Scientist: A phenylalanine on a loop, with an arginine and a lysine close by, marks this site on an MD-2-related lipid-recognition domain-containing protein from Gigaspora. The binder is a nanobody, numbered sequentially along its chain.

The target is: MNGNLILISIFLLLTRSFTVKANVGWSDCSFNAIDVPIMDATFFSPDPIGPAGTNLSVQVTQSLIKPTTRFTKLVIQFTSVKGTPIGHSRHPLVESIDKIDDTFLAVVPQFLPANYLIKVAVVEVGLGGYTWNCILFHRP

The starting nanobody is: EVQLVESGGGLVQPGRSLTLSCAASGFTEPIELMGWYRQAPGKQRELVAAIDDWGPYYADSVKGRFTISRDNAKNSIYLQMNSLRPEDTALYYCAATESDNLKAYWGQGTQVTVSS

Structure prediction before any mutation:
Amino acid sequence: MNGNLILISIFLLLTRSFTVKANVGWSDCSFNAIDVPIMDATFFSPDPIGPAGTNLSVQVTQSLIKPTTRFTKLVIQFTSVKGTPIGHSRHPLVESIDKIDDTFLAVVPQFLPANYLIKVAVVEVGLGGYTWNCILFHRP
Amino acid sequence: EVQLVESGGGLVQPGRSLTLSCAASGFTEPIELMGWYRQAPGKQRELVAAIDDWGPYYADSVKGRFTISRDNAKNSIYLQMNSLRPEDTALYYCAATESDNLKAYWGQGTQVTVSS
């Protein structure tokens, strides 16, 4: 009993850990486009977020299929549940890289509604730009 | 009713200079990126220069000859084109992106012709 149940319990805990790639309450960004790949790993702190004007720290680990350009950004955006923008930060990336492994700061905006979204995305913001990867966090 | 209005195109001799202007209006969010594309007959549209909060960017073919500048109070950009070559002949388009979406907005274009 004890040895086999302990191994099964440890395995179940490890498999649950492997399925967590983000803070709870995440979804894909399907309201914009069905085919946008989700982010590999995205974690923010604090969770719950702090008061307006405080920093949100967002840790991103993301493999990229194509190299970044001068116009590739990491975007952190707060929106209404319908996707209306409330606040955002855009972060330039090192050009010609194929992986993001970094921490980004966003300022918690004023006037967040009771229910809102936090979007974290890799975007090409240049002329003819598009979203490369995206994750949404539903809050609360 | 986003509008981008280009001006300043014309016919010039090789080696001369020209300044293009683009005025933006009708945007409901701040403009994040503005720039110039050009398209010669039978060729693909290509980026010439752009400017955002992190500074200017230039295509390799125009570095050192062209200078982009921005007047944030007027939502306008300018392209100073020096040492013009026949290869610079194209229809030049102003383009802009709002800070909160990825859609580019385009002007109607202004013709630049560099010919003897």

How do they meet?

Colleague: The structures and every change in binding are computed, not measured. The target's F71 lies against binder L33, L47, A50 and Y57. Binder E32 forms a salt bridge with target R90, and binder D52 with target R70 and K73. CDR3 reaches the target's P85, H88, R90 and V123.

Scientist: What is the verdict on the binder edits E32->D with Y57->A: tighter, looser or the same?

Colleague: Tighter, by prediction, so this variant becomes the reference, the design that further edits build on. In CDR1, D32 keeps the bridge to target R90, adds one to K73 and touches V125. In CDR2, A57 lets go of target R70 but stays against F71. Binder D53 also gains a bridge to target R90, and binder T97 meets target V125. This comparison alone cannot credit either edit.

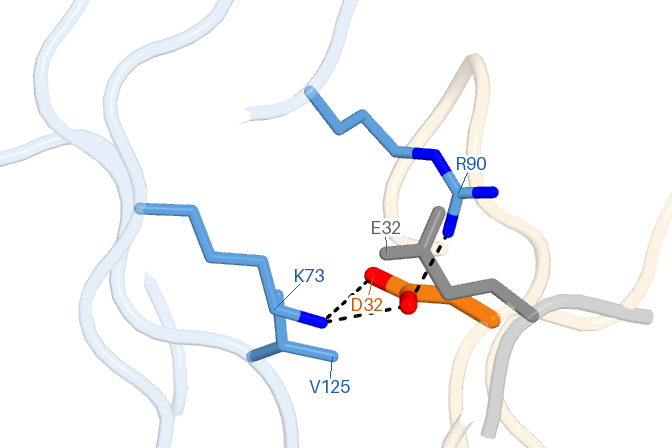
E32->D beside target K73, R90 and V125, with the old side chain gray, the new one orange and target residues blue. Only one of the repeated predictions is pictured each time, with dashes for its possible hydrogen bonds; some don't hold up in repeat predictions, and the text doesn't count them.

Scientist: Would L102->N be expected to raise or lower binding?

Colleague: Neither, so the reference stands. This CDR3 leucine rests on target V123, while asparagine only grazes E124, V125, G126 and Y130. That hydrophobic contact seems to contribute little.

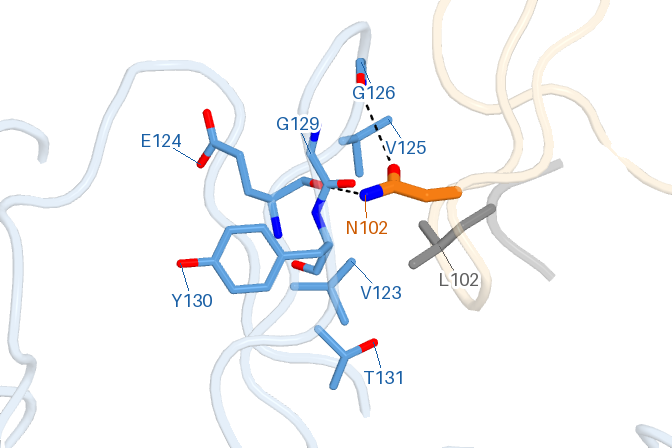
L102->N among target V123, E124, V125, G126 and Y130.

Scientist: Is D32->E worth synthesizing for tighter binding?

Colleague: Probably not; predicted binding is unchanged, and D32 stays. Both acids pair with target K73 and R90. Glutamate adds packing against R90, but binder D53 loses its bridge there, and binder D100 its hydrogen bond to target H88. Since either acid serves here, Y57->A probably accounts for the earlier gain.

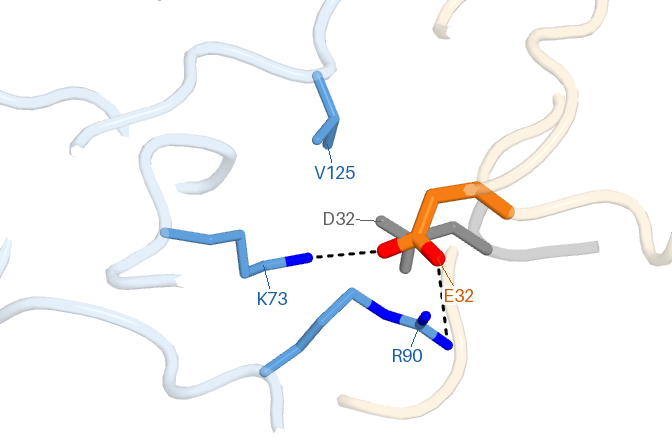
D32->E with target K73, R90 and V125.

Scientist: Is D32->Q a gain-of-affinity edit?

Colleague: No, predicted affinity falls sharply. The variant has no reliable placement on the target, so its contacts are unknown. Glutamine is about the size of glutamate but neutral, which suggests that target K73 and R90 need a negative partner.

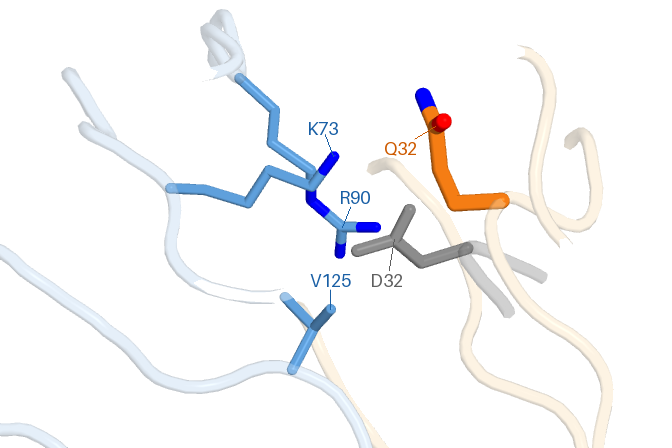
D32->Q near target K73, R90 and V125.

Scientist: Tighter, looser or the same for G55->A with A57->L?

Colleague: Far looser in the prediction, with no dependable bound structure. In the reference, the binder's G55 backbone hydrogen-bonds to target R70, and its A57 touches target F71. Larger side chains might disturb this part of CDR2, but either edit could be responsible.

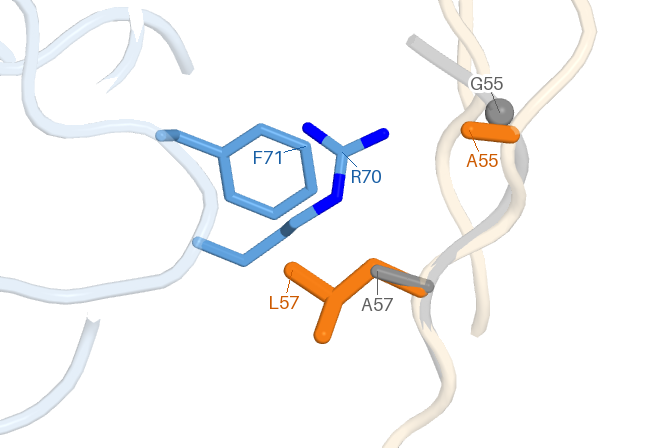
G55->A and A57->L laid onto the earlier design's pose, by target R70 and F71.

Scientist: Against the reference, should D100->W raise or lower binding?

Colleague: Raise it, by a large predicted margin, and this becomes the reference. The CDR3 aspartate touches target P85 and hydrogen-bonds to H88. Tryptophan spreads across P85, I86, G87 and H88, and adds a backbone hydrogen bond to target Q77. Its broad ring probably buries surface that a small acid cannot, outweighing a lost backbone hydrogen bond between binder W54 and target R70.

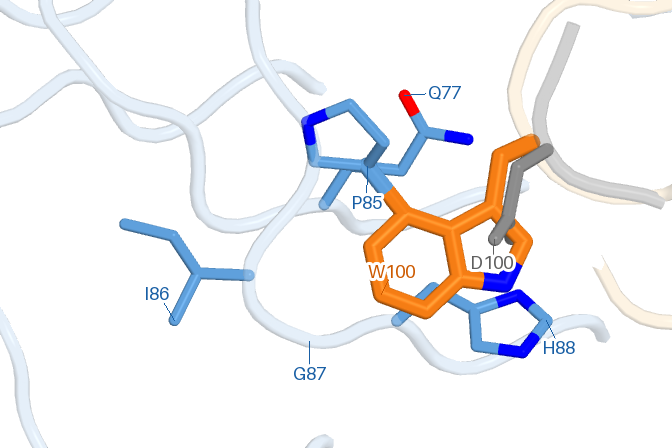
D100->W with target Q77, P85, I86, G87 and H88.

Scientist: Would G55->K be worth making?

Colleague: No, it is predicted to bind far worse. Glycine now only brushes target R70, and the lysine variant cannot be placed with confidence. A positive charge near that arginine may be repelled, or the loop may need glycine's backbone freedom.

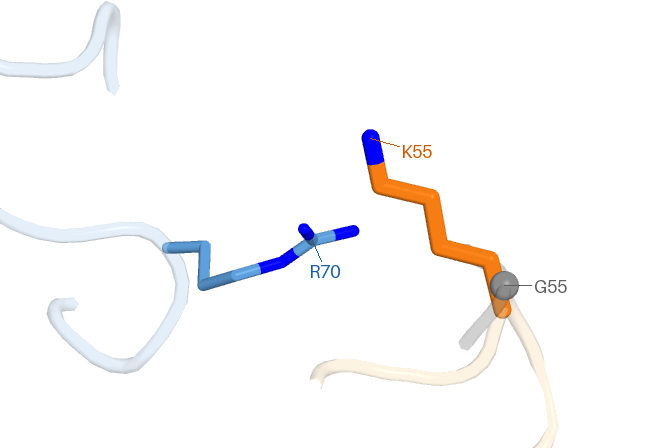
G55->K next to target R70.

Scientist: Does L33->I with T97->Q gain affinity?

Colleague: No, computed affinity drops. In CDR1, isoleucine keeps leucine's contacts with target F71 and V125. In CDR3, glutamine still touches V125 but lacks threonine's hydrogen bond to its backbone, and binder S99 comes away from target R90. The missing bond is a plausible cause, though the edits are not separated.

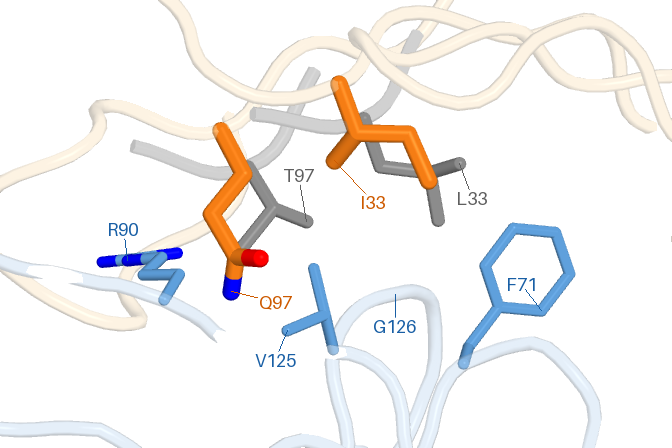
L33->I and T97->Q with target F71, R90, V125 and G126.

Scientist: What is the call on S99->A?

Colleague: The same predicted binding, so serine stays. Both residues lie against target R90. Alanine adds a backbone hydrogen bond to target H88 and binder A104 meets target G128, while binder W100 loses touch with target G87. The serine hydroxyl appears dispensable.

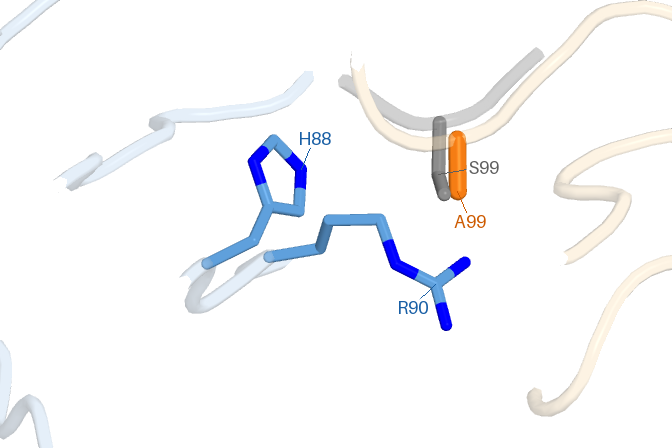
S99->A beside target H88 and R90.

Scientist: Which way would A57->T with L102->K move binding?

Colleague: Steeply down, the prediction says, leaving no trustworthy arrangement to inspect. In the reference, binder A57 touches target R70 and F71, and binder L102 touches target V123. Branched threonine may fit poorly, or lysine may be unwelcome on an already basic surface; the pair leaves that open.

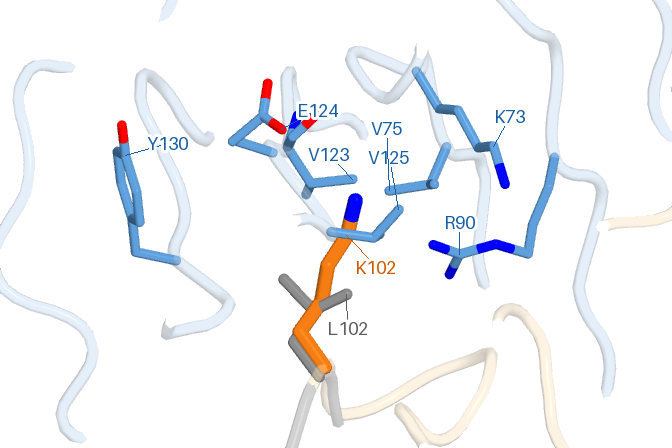
L102->K laid onto the earlier design's pose, near target K73, R90, V123 and Y130.

Scientist: Does A50->Y with A57->E merit synthesis?

Colleague: No, expect much weaker binding. Both CDR2 alanines sit against target F71, and the variant's position is too uncertain to read. Tyrosine could crowd that ring, and glutamate would put a charge beside it, but neither effect is isolated.

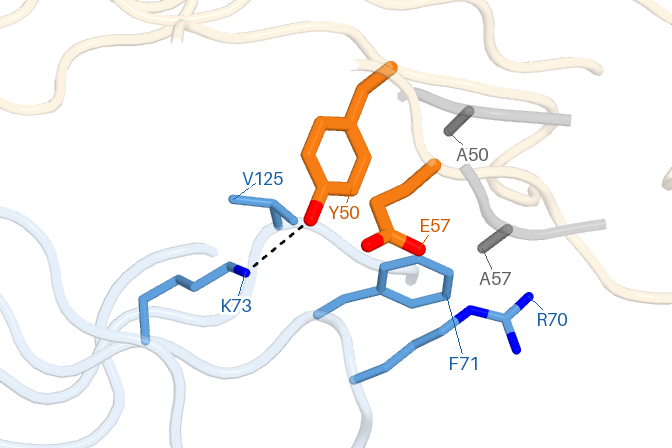
A50->Y and A57->E around target R70, F71, K73 and V125.

Scientist: Is there an affinity gain from G55->P with P56->E?

Colleague: No, modelled affinity is greatly reduced, and no convincing complex emerges. Both original residues only skim target R70, so their contacts don't explain it. Glycine permits unusual backbone angles and proline restricts them, so the edits may reshape CDR2.

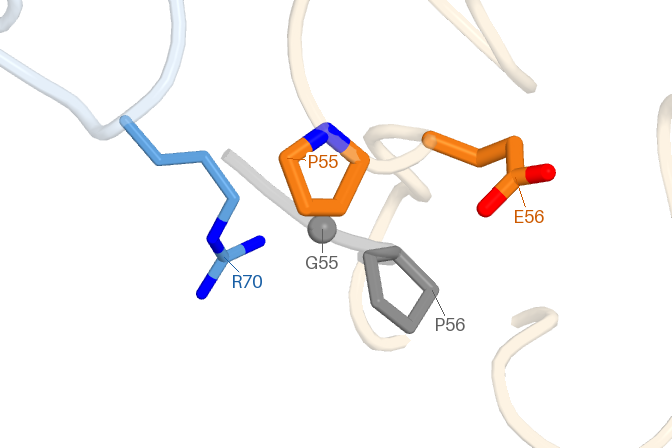
G55->P and P56->E by target R70.

Scientist: And A57->Q alone: tighter, looser or the same?

Colleague: Much looser, as computed, with no clear docking position. Alanine nestles against target R70 and F71. Size cannot be the whole reason, because the starting tyrosine also fits there. A flexible polar side chain may be a poor partner for the phenyl ring.

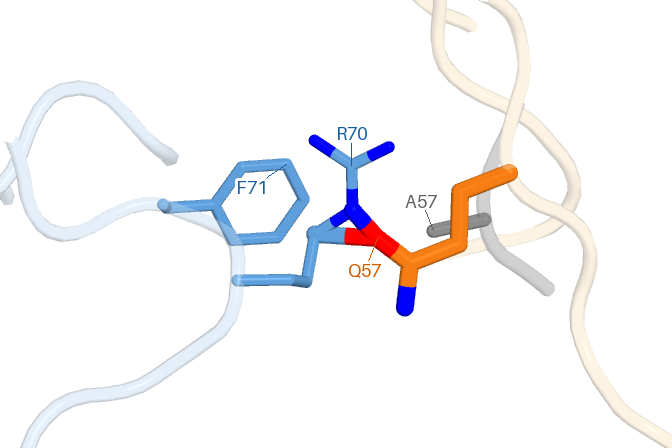
A57->Q beside target R70 and F71.

Scientist: Should D32->S raise or lower binding?

Colleague: Lower it, according to the prediction. Serine gives up the salt bridges to target K73 and R90 and hardly reaches the latter. Binder W54 and S99 gain backbone hydrogen bonds while S99 and W100 lose some packing. As with glutamine, the missing charge is the likely cause.

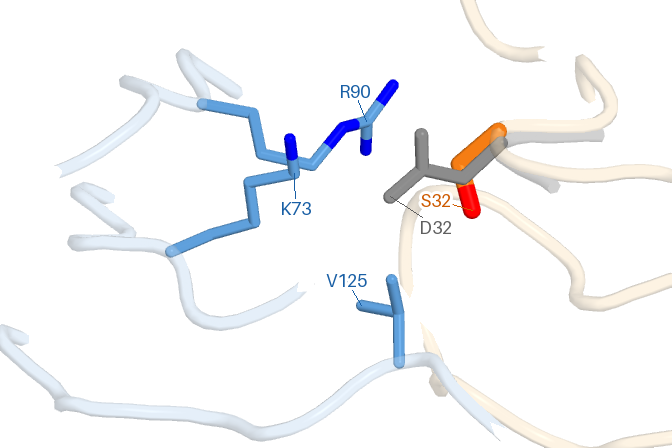
D32->S with target K73, R90 and V125.

Scientist: Is P56->A worth synthesizing?

Colleague: Probably not; modelled binding looks unchanged, and proline stays. Either residue makes only glancing contact with target R70, though binder W54 regains its backbone hydrogen bond there. Proline seems inessential, so the loss with G55->P and P56->E more likely comes from replacing glycine or adding glutamate.

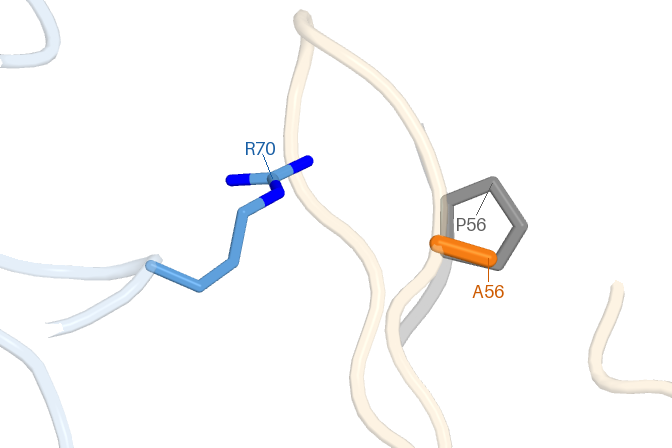
P56->A near target R70.

Scientist: With W100 in the binder, is D32->E a gain-of-affinity edit?

Colleague: Yes, predicted affinity improves, and this becomes the reference. Glutamate keeps both bridges to target K73 and R90, and its longer chain reaches V125, which aspartate no longer touches. Binder W54 recovers its backbone bond to target R70, although binder S99 leaves target R90 and W100 loses its backbone bond to target Q77. The same edit is neutral alongside binder D100, so the preferred length of the acid apparently depends on the rest of the interface.

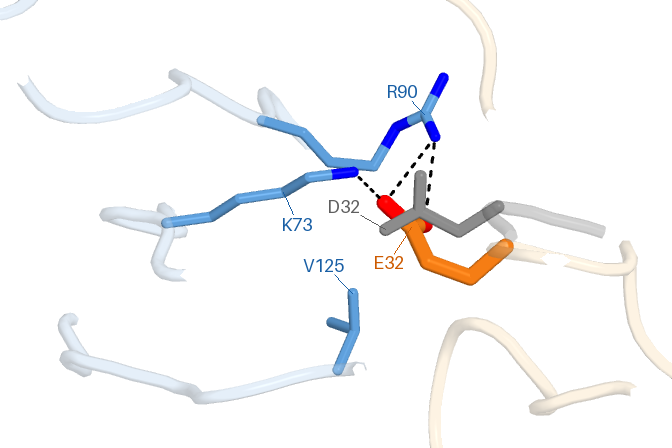
D32->E against target K73, R90 and V125.

Scientist: Which design ranks best overall?

Colleague: That one, which is predicted to bind far better than the start. With glutamate back at position 32, it differs only by Y57->A and D100->W.

Its sequence is: EVQLVESGGGLVQPGRSLTLSCAASGFTEPIELMGWYRQAPGKQRELVAAIDDWGPAYADSVKGRFTISRDNAKNSIYLQMNSLRPEDTALYYCAATESWNLKAYWGQGTQVTVSS

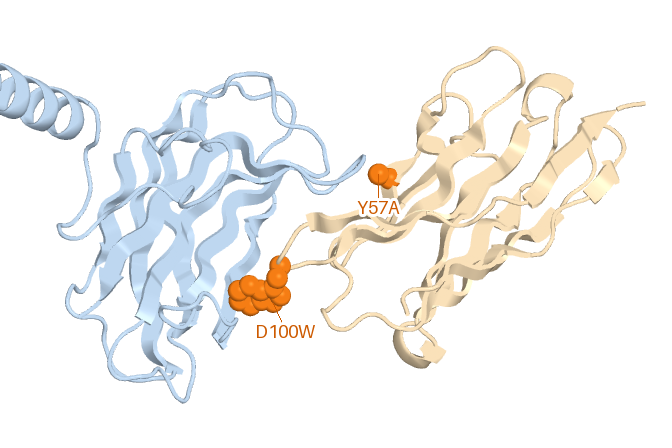
The whole final complex, target pale blue and binder pale orange, with the side chains that differ from the start as orange spheres.

Scientist: So what does this target want from a binder?

Colleague: The predictions favor acids facing its basic patch: binder E32 against target K73 and R90, with binder D52 and D53 supplying further salt bridges, though those two are never varied. They favor tryptophan at binder position 100, covering the target from P85 to H88, and alanine at 57 against target F71. They also support keeping binder G55 and, less certainly because the evidence comes from paired edits, L33, A50 and T97. Binder positions 56, 99 and 102 each tolerate the single edit tried. What they argue against is a neutral residue at 32, lysine at 55 or glutamine at 57, and they suggest caution with any added bulk or charge around target F71.